# Reading an antibody interface with YahA

Target, YahA: MTDLTVANTILAQLGGNRFRMMTGAKNFVGAADSLMFQIPTSKKINKVRVTLTADDLYTVEFMNFSMKKLACVTLKTVEGIYFDMLQEVFTEATGLYTRL

Starting antibody Fv: VH: EVQLVQSGAEVKKPGSSVKVSCKASGGTFSSAAISWVRQAPGQGLEWMGAIYPRYDMTNYAQKFQGRVTITADESTSTAYMELSSLRSEDTAVYYCARFSHRHHTFKYWGQGTLVTVSS VL: NFMLTQPHSVSESPGKTVTISCTRSSGSISDNYVQWYQQRPGSAPTTVIYENSTRASGVPDRFSGSIDSSSNSASLTISGLKTEDEADYYCQSYDDDNKAFIFGGGTKLTVL

A model of the two together, with the target as the first chain:
């Protein structure tokens, strides 16, 4: 059984239900130490992964998945992120606001 | 495993300053989130501020803004809290505590440092 | 900053159940996780509940945490009270706007 505690914590720190409503995020996939999800394309980004690293900080990967190329390309990676920086990092990279 | 060891008790006069140290071992110090929390005798816990050494960034509780300075020395893995213009009301045990993102809590605490401010 | 208000003291007999409340003064209790700490005399606090309801390692299952959005509060419930549960208990949350951790005023639990 995969423990999704970290993935659920990441979603809560992004803003939970408000995050989903504000950004259009969907198709959430949790792993032991990460959360991945899809967003409507913004600044070429349509997929995001947040990972809790061994240093007890988050790394956020901003990606483009192209159906035409059947490829996923990492466009930006931000490392060393504290929990209360997640929303700011997301908004700066995507231009999407996570709360009012 | 993370351990936090603080400097010893101090007796101070009103109007002076105190600087308490918190030496960390275990874990990566540069990625730490270290807070200072005080507790006056018979009173509750009061968050004073935090330092994030990775970014040399500090946040202070509004009550202590202007009187508290929190610093870190990465070469010695030590955080410091300096409180100036001491008053008798500043008599308290001062704790350092390290935040854990995996558990979303202050998981590691120092032993506390008693600072006594007497006239 | 918002405040977290706890009763100053609560007491109950061994074997009974006690609930300690933690009410947030402004904004929603659901905006950030609530933690609960136990502190015995002469010792640093230790986490008993984190992320609203998750027990820390080694904490008995008679400790539970919850939140209630309608009363804008969190609660720590201790069933089957034992004399070793006698301690001070603090709730804690985070203020995003001020980048500040907020502790409740604390509750002294007496088991008698």
């Amino acid at each position: 059984m995969t423990d999704l505690t970290v993935a659920n914590t990441i979603l809560a720190q992004l803003g939970g239900n408000r995050f989903r409503m504000m950004t259009g995020a969907k198709n959430f996939v949790g792993a032991a130490d990460s959360l991945m999800f899809q967003i409507p394309t913004s600044k070429k980004i349509n997929k995001v992964r947040v990972t809790l690293t061994a240093d007890d900080l988050y790394t956020v990967e901003f990606m483009n998945f192209s159906m035409k190329k059947l490829a996923c390309v990492t466009l930006k990676t931000v490392e060393g992120i504290y929990f209360d920086m997640l929303q700011e990092v997301f908004t700066e990279a995507t231009g999407l606001y996570t709360r009012l | 495993e993370v351990q936090l060891v603080q400097s010893g008790a101090e007796v101070k006069k009103p109007g002076s300053s105190v600087k308490v140290s918190c030496k960390a071992s275990g874990g990566t110090f540069s990625s730490a989130a270290i807070s200072w929390v005080r507790q006056a005798p018979g009173q509750g816990l009061e968050w004073m501020g935090a330092i994030y050494p990775r970014y040399d960034m500090t946040n202070y509780a509004q009550k202590f803004q202007g009187r508290v300075t929190i610093t870190a020395d990465e070469s010695t893995s030590t955080a410091y809290m300096e409180l100036s213009s001491l008053r008798s009301e500043d008599t308290a045990v001062y704790y350092c505590a390290r935040f854990s993102h995996r558990h979303h809590t202050f998981k590691y605490w120092g032993q506390g440092t008693l600072v006594t401010v007497s006239s | 900053n918002f405040m977290l208000t706890q009763p100053h003291s609560v007491s109950e007999s061994p074997g009974k159940t006690v609930t300690i409340s933690c009410t947030r003064s402004s904004g929603s209790i659901s905006d950030n996780y609530v933690q609960w700490y136990q502190q015995r005399p002469g010792s640093a606090p230790t986490t008993v509940i984190y992320e609203n309801s998750t027990r820390a390692s080694g904490v008995p299952d008679r400790f539970s945490g919850s939140i209630d959005s309608s009363s804008n509060s969190a609660s720590l419930t201790i069933s089957g009270l034992k004399t070793e549960d006698e301690a001070d208990y603090y709730c804690q949350s985070y203020d995003d706007d001020n980048k500040a951790f907020i502790f409740g005023g604390g509750t002294k639990l007496t088991v008698l």

The site combines a YahA helix bearing T9 and A12, a patch around D56, and a loop carrying Y82, F83 and D84. Heavy CDR-H1 and CDR-H2 surround target Y82, while CDR-H3 reaches target D56 and shares F83 with light CDR-L3. The other light-chain CDRs meet the helix.

Binder residues are marked heavy or light and numbered sequentially along each chain, not by an antibody convention. Every outcome is computed from predicted structures, and nothing is measured. Each mutant is made from and compared with the template, the best design so far.

## CDR-L3, CDR-H1 and CDR-L1 around the site

What does light K99N do in CDR-L3?

Result: Predicted affinity falls, and the template stands. The lysine forms a salt bridge with target E88 and a hydrogen bond to the D84 backbone. With asparagine, the antibody sits differently and bonds to the target F65 backbone instead. A long, positive side chain may help hold the original orientation.

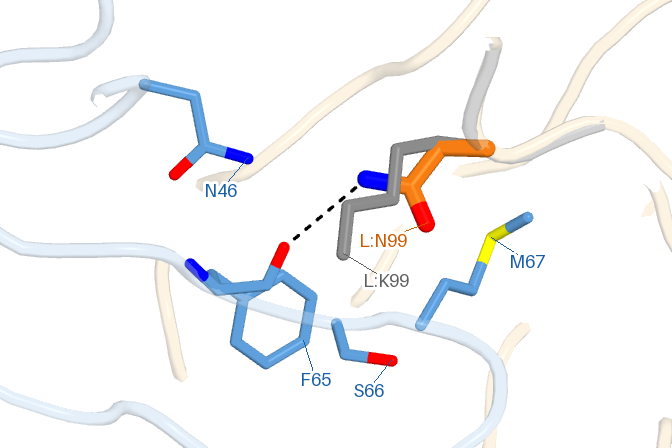
Light K99N near target F65, S66 and M67, with the old binder laid onto the new pose, the old side chain gray, the new one orange and target residues blue. These views use one predicted model apiece and draw its polar contacts as dashes; some don't hold up in repeat predictions, and the text doesn't count them.

How does heavy S31T fare in CDR-H1?

Result: The mutant ranks worse, so serine stays. Threonine keeps the hydrogen bond to the target D55 backbone and the contact with L57, and also rests against D55. Elsewhere, heavy Y52 gains a bond to target D84 and heavy H104 meets target Q13. These added contacts do not explain the decline.

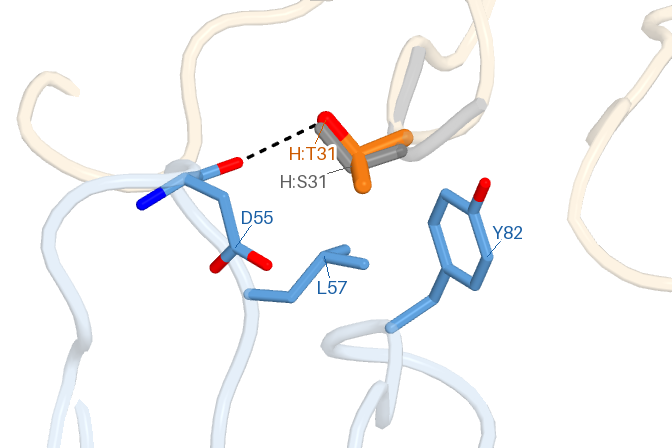
Heavy S31T beside target D55, L57 and Y82.

What follows when light Y33F removes a hydroxyl from CDR-L1?

Result: Predicted affinity rises, and this mutant becomes the template. Either ring lies against target T9 and A12. The tyrosine hydroxyl has no hydrogen-bond partner on the target, so a less polar ring may better suit the methyl groups on this helix face.

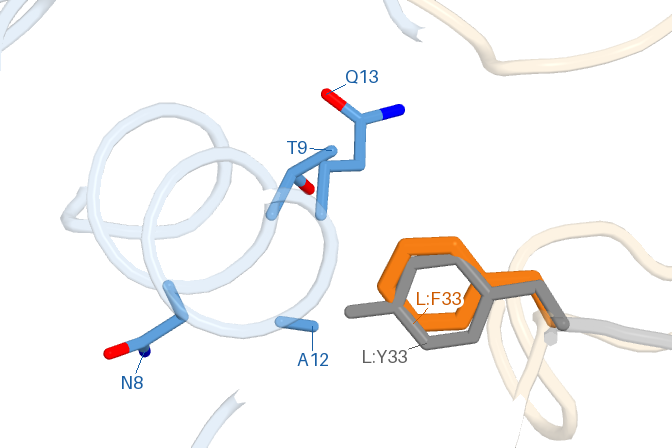
Light Y33F beside target T9, A12 and Q13.

## CDR-H3 and CDR-H2 at target D56 and Y82

What is the effect of heavy H101K in CDR-H3?

Result: The mutant ranks far worse and is dropped. Histidine nestles among target D56, Y58, Y82 and F83, bonding to the backbones of D56 and F83 while its own backbone bonds to D56. The lysine mutant cannot be placed reliably, so its contacts are unknown. A flexible, charged chain probably cannot reproduce the compact ring's bonding geometry.

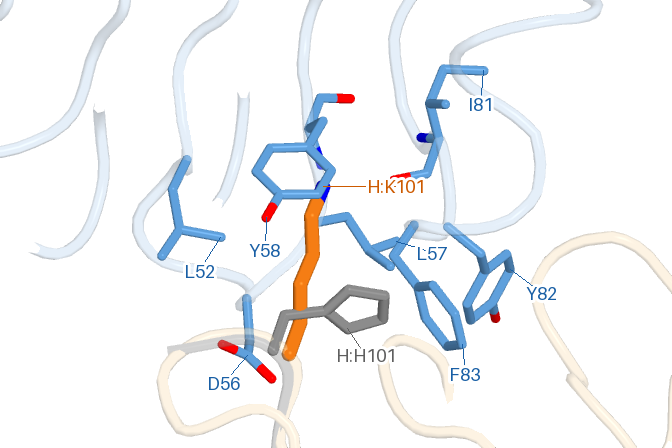
Heavy H101K laid onto the earlier design's pose, among target D56, Y58, Y82 and F83.

And heavy R102K, one position along?

Result: Predicted affinity is about level, and the template keeps arginine. Lysine loses the salt bridge to target D33 but preserves the packing on L52 and the main-chain bond to D56. Light K99 also regains a salt bridge with target E88. Either the D33 bridge contributes little, or that gain offsets it.

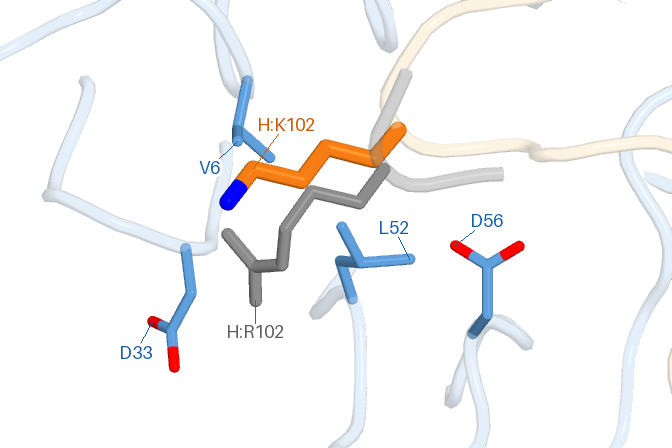
Heavy R102K with target D33, L52 and D56.

What happens with heavy P53I in CDR-H2?

Result: Predicted affinity rises sharply, giving a new template. Proline only grazes target Y82, whereas isoleucine forms a backbone hydrogen bond to it. The heavy S31 backbone also bonds to target Y82, and heavy Y52 gains packing and a hydrogen bond with target D84. Proline lacks an amide hydrogen and restricts the chain, so the benefit plausibly comes from freeing the backbone more than from the new side chain.

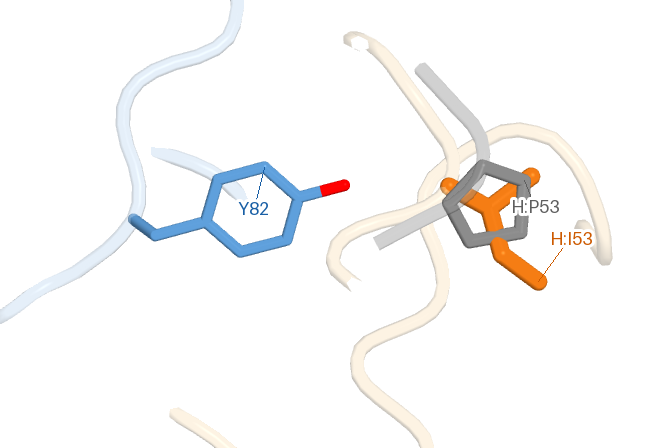
Heavy P53I next to target Y82.

How does heavy R54N + heavy R102E compare?

Result: It ranks far worse, and neither edit is kept. Heavy N54 retains its contacts with target Y82 and trades packing on G80 for a bond to that residue's backbone. Heavy E102 still meets target L52 and D56 but loses the D33 salt bridge. Other heavy-chain contacts with target D55, E79 and Y58 disappear. Removing positive charge and adding an acid probably suits this acidic surface poorly, though the edits cannot be judged separately.

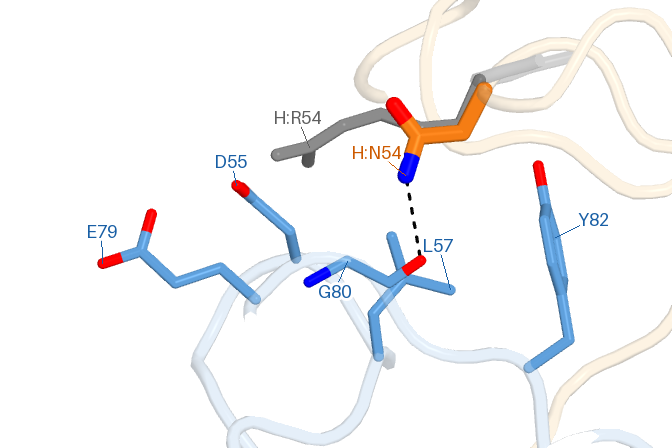
Heavy R54N near target E79, G80 and Y82.

## The target helix and the CDR-H1 flank

What does light F33I change in CDR-L1?

Result: The ranking hardly moves, and phenylalanine stays. Isoleucine touches target A12 but no longer T9, while heavy R102 gains contact with target V6 and light D96 with target R99. Together with light Y33F, this suggests that nonpolar character matters more here than a ring.

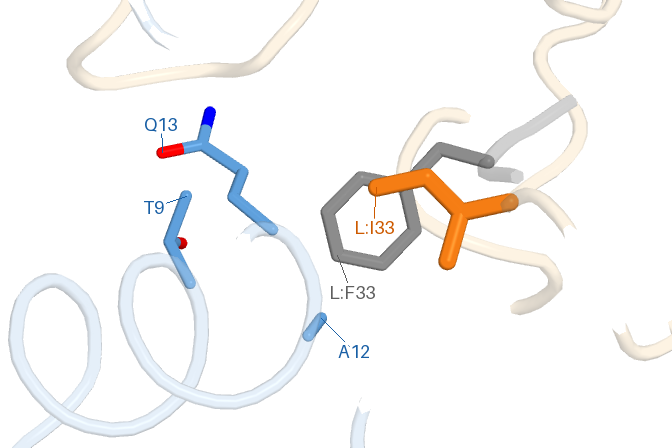
Light F33I facing target T9, A12 and Q13.

Where does heavy S30R + heavy S100T rank?

Result: It is roughly even with the template, which stands. Before and after, heavy position 30 in CDR-H1 only skims target Y82, and heavy position 100 in CDR-H3 only skims target D56. Such marginal positions probably have little influence. Heavy H104 also loses contact with target Q13, at no evident cost.

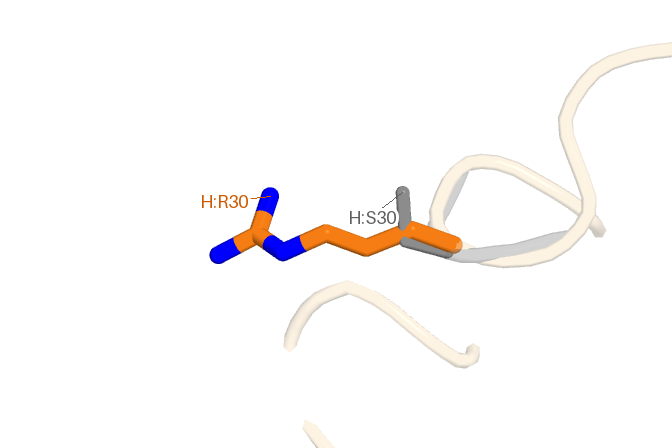
Heavy S30R, with no target residue close enough to be drawn.

What comes of heavy A33L + light T54N?

Result: The mutant ranks better, and both edits enter the template. In CDR-H1, leucine keeps alanine's contact with target Y82 and extends to F83. In CDR-L2, asparagine brushes target T5, where threonine has no steady contact. Heavy H104 loses its contact with target Q13. Fuller packing against the aromatic pair is a plausible cause, but neither edit is tested alone.

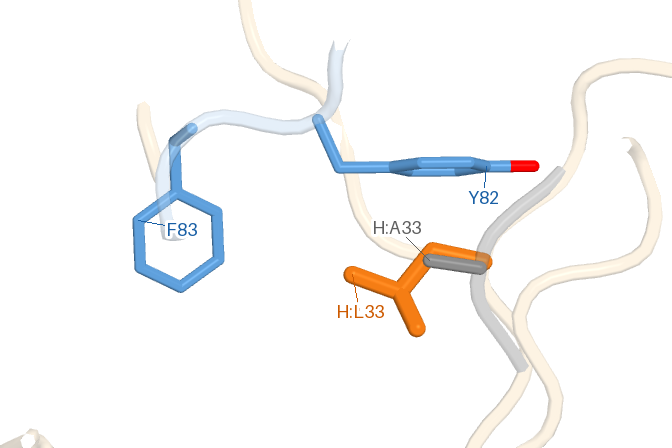
Heavy A33L against target Y82 and F83.

## CDR-H3 and CDR-L2, from the pocket to the helix

How does CDR-H3 respond to heavy H101E + heavy R102Y?

Result: Predicted affinity falls, so the template is unchanged. Glutamate preserves most of histidine's contacts, including the bond to the target F83 backbone, but loses the bond to the D56 backbone. Tyrosine gives up the salt bridge with target D33 and lies against V6 as well as L52. The missing bond, or an acid beside target D56, may be responsible, although either edit could contribute.

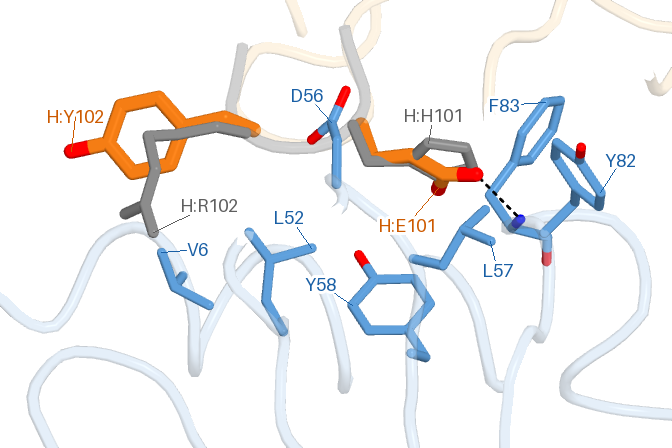
Heavy H101E + heavy R102Y among target V6, L52, D56 and F83.

What about heavy S30R + heavy H104N?

Result: Predicted affinity holds about steady, and neither edit is carried forward. Heavy R30 again makes only glancing contact with target Y82. Heavy position 104 exchanges packing on target F83 for a hydrogen bond to Q13, which may be an even trade.

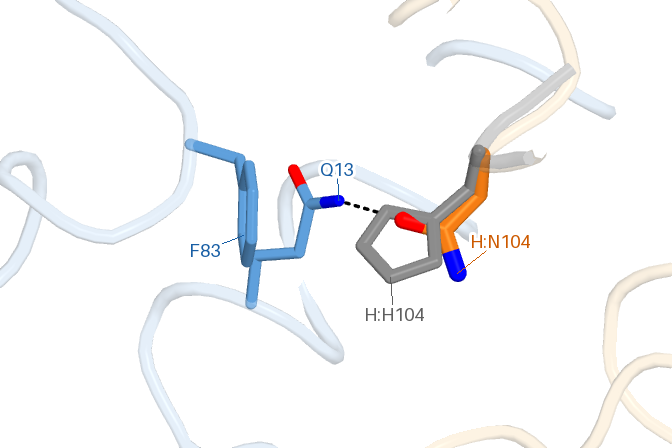
Heavy H104N with target Q13 and F83.

How does heavy H104F perform at that position?

Result: It ranks about the same, and histidine remains. Phenylalanine contacts both target Q13 and F83, but heavy L33 loses touch with target F83. Since asparagine is also tolerated, this position seems to have no strong chemical preference.

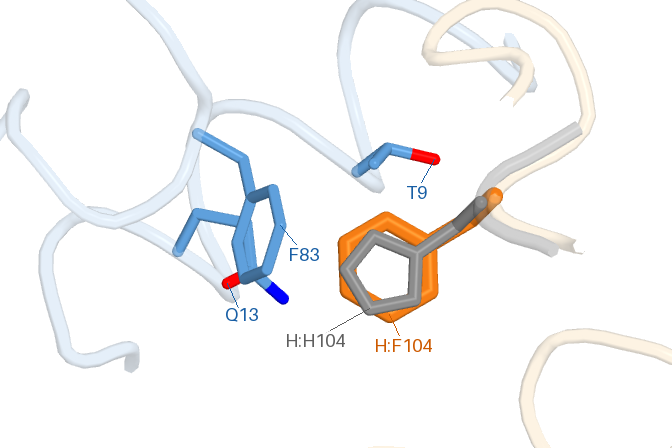
Heavy H104F near target T9, Q13 and F83.

What does exchanging rings with heavy H101Y do?

Result: Predicted affinity falls steeply, and the edit is discarded. Tyrosine lies against target L57, Y58, Y82 and F83 but makes none of histidine's hydrogen bonds. Heavy R102 loses its backbone bond to target D56, and light F33 leaves target T9, though light K99 pairs with target E88. The larger ring probably cannot meet the pocket's polar groups and disturbs its neighbours.

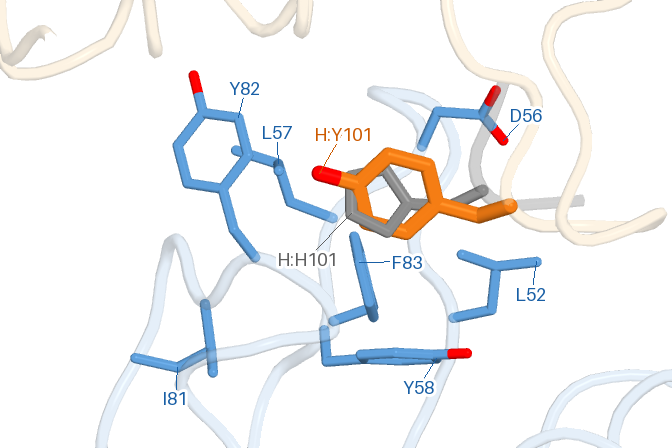
Heavy H101Y among target D56, L57, Y58, Y82 and F83.

What is the outcome of light N54R in CDR-L2?

Result: The ranking is essentially unchanged, so asparagine stays. Arginine turns a faint contact with target T5 into packing, and light K99 gains the salt bridge to target E88. These peripheral contacts appear to add little.

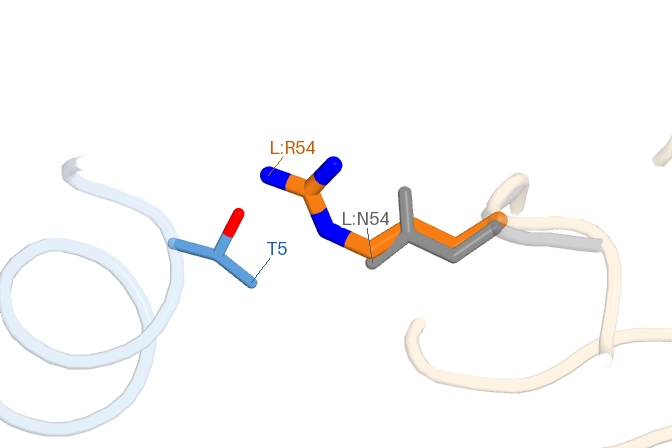
Light N54R beside target T5.

## The whole interface

The best design carries light Y33F + heavy P53I + heavy A33L + light T54N and ranks far better than the start, with a confidently predicted interface.

Its sequence: VH: EVQLVQSGAEVKKPGSSVKVSCKASGGTFSSALISWVRQAPGQGLEWMGAIYIRYDMTNYAQKFQGRVTITADESTSTAYMELSSLRSEDTAVYYCARFSHRHHTFKYWGQGTLVTVSS VL: NFMLTQPHSVSESPGKTVTISCTRSSGSISDNFVQWYQQRPGSAPTTVIYENSNRASGVPDRFSGSIDSSSNSASLTISGLKTEDEADYYCQSYDDDNKAFIFGGGTKLTVL

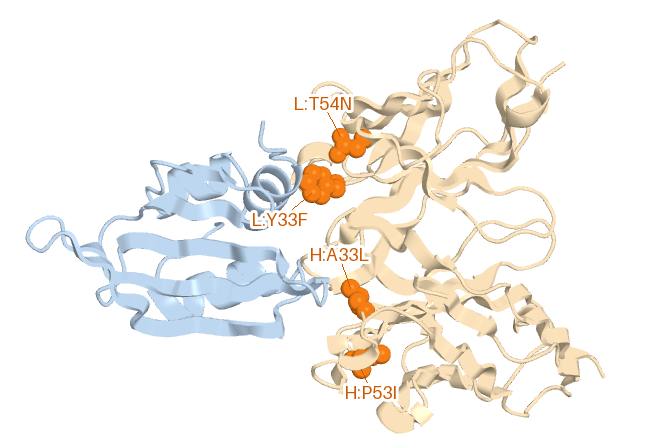
The final complex, with YahA pale blue, the binder pale orange and side chains that differ from the start as orange spheres.

The predictions favor a binder that encloses target Y82 and F83 while satisfying nearby polar groups. For target Y82, that means backbone hydrogen bonds from heavy positions 31, 32, 53 and 54, with isoleucine preferred to proline at 53, and packing from heavy Y52 and Y55. Heavy F99, light Y94 and light F101 supply rings around target F83. Heavy L33 spans both target residues, although its benefit is seen only alongside light N54.

Histidine is favored at heavy 101, where it combines packing with bonds to the target backbone. The predictions also favor serine at heavy 31, lysine at light 99 and a nonpolar side chain at light 33. Heavy 102 accepts arginine or lysine, while heavy 30, 100 and 104 and light 54 tolerate the edits tried. They argue against lysine or tyrosine at heavy 101, and against paired edits that remove arginine while placing an acid near target D56.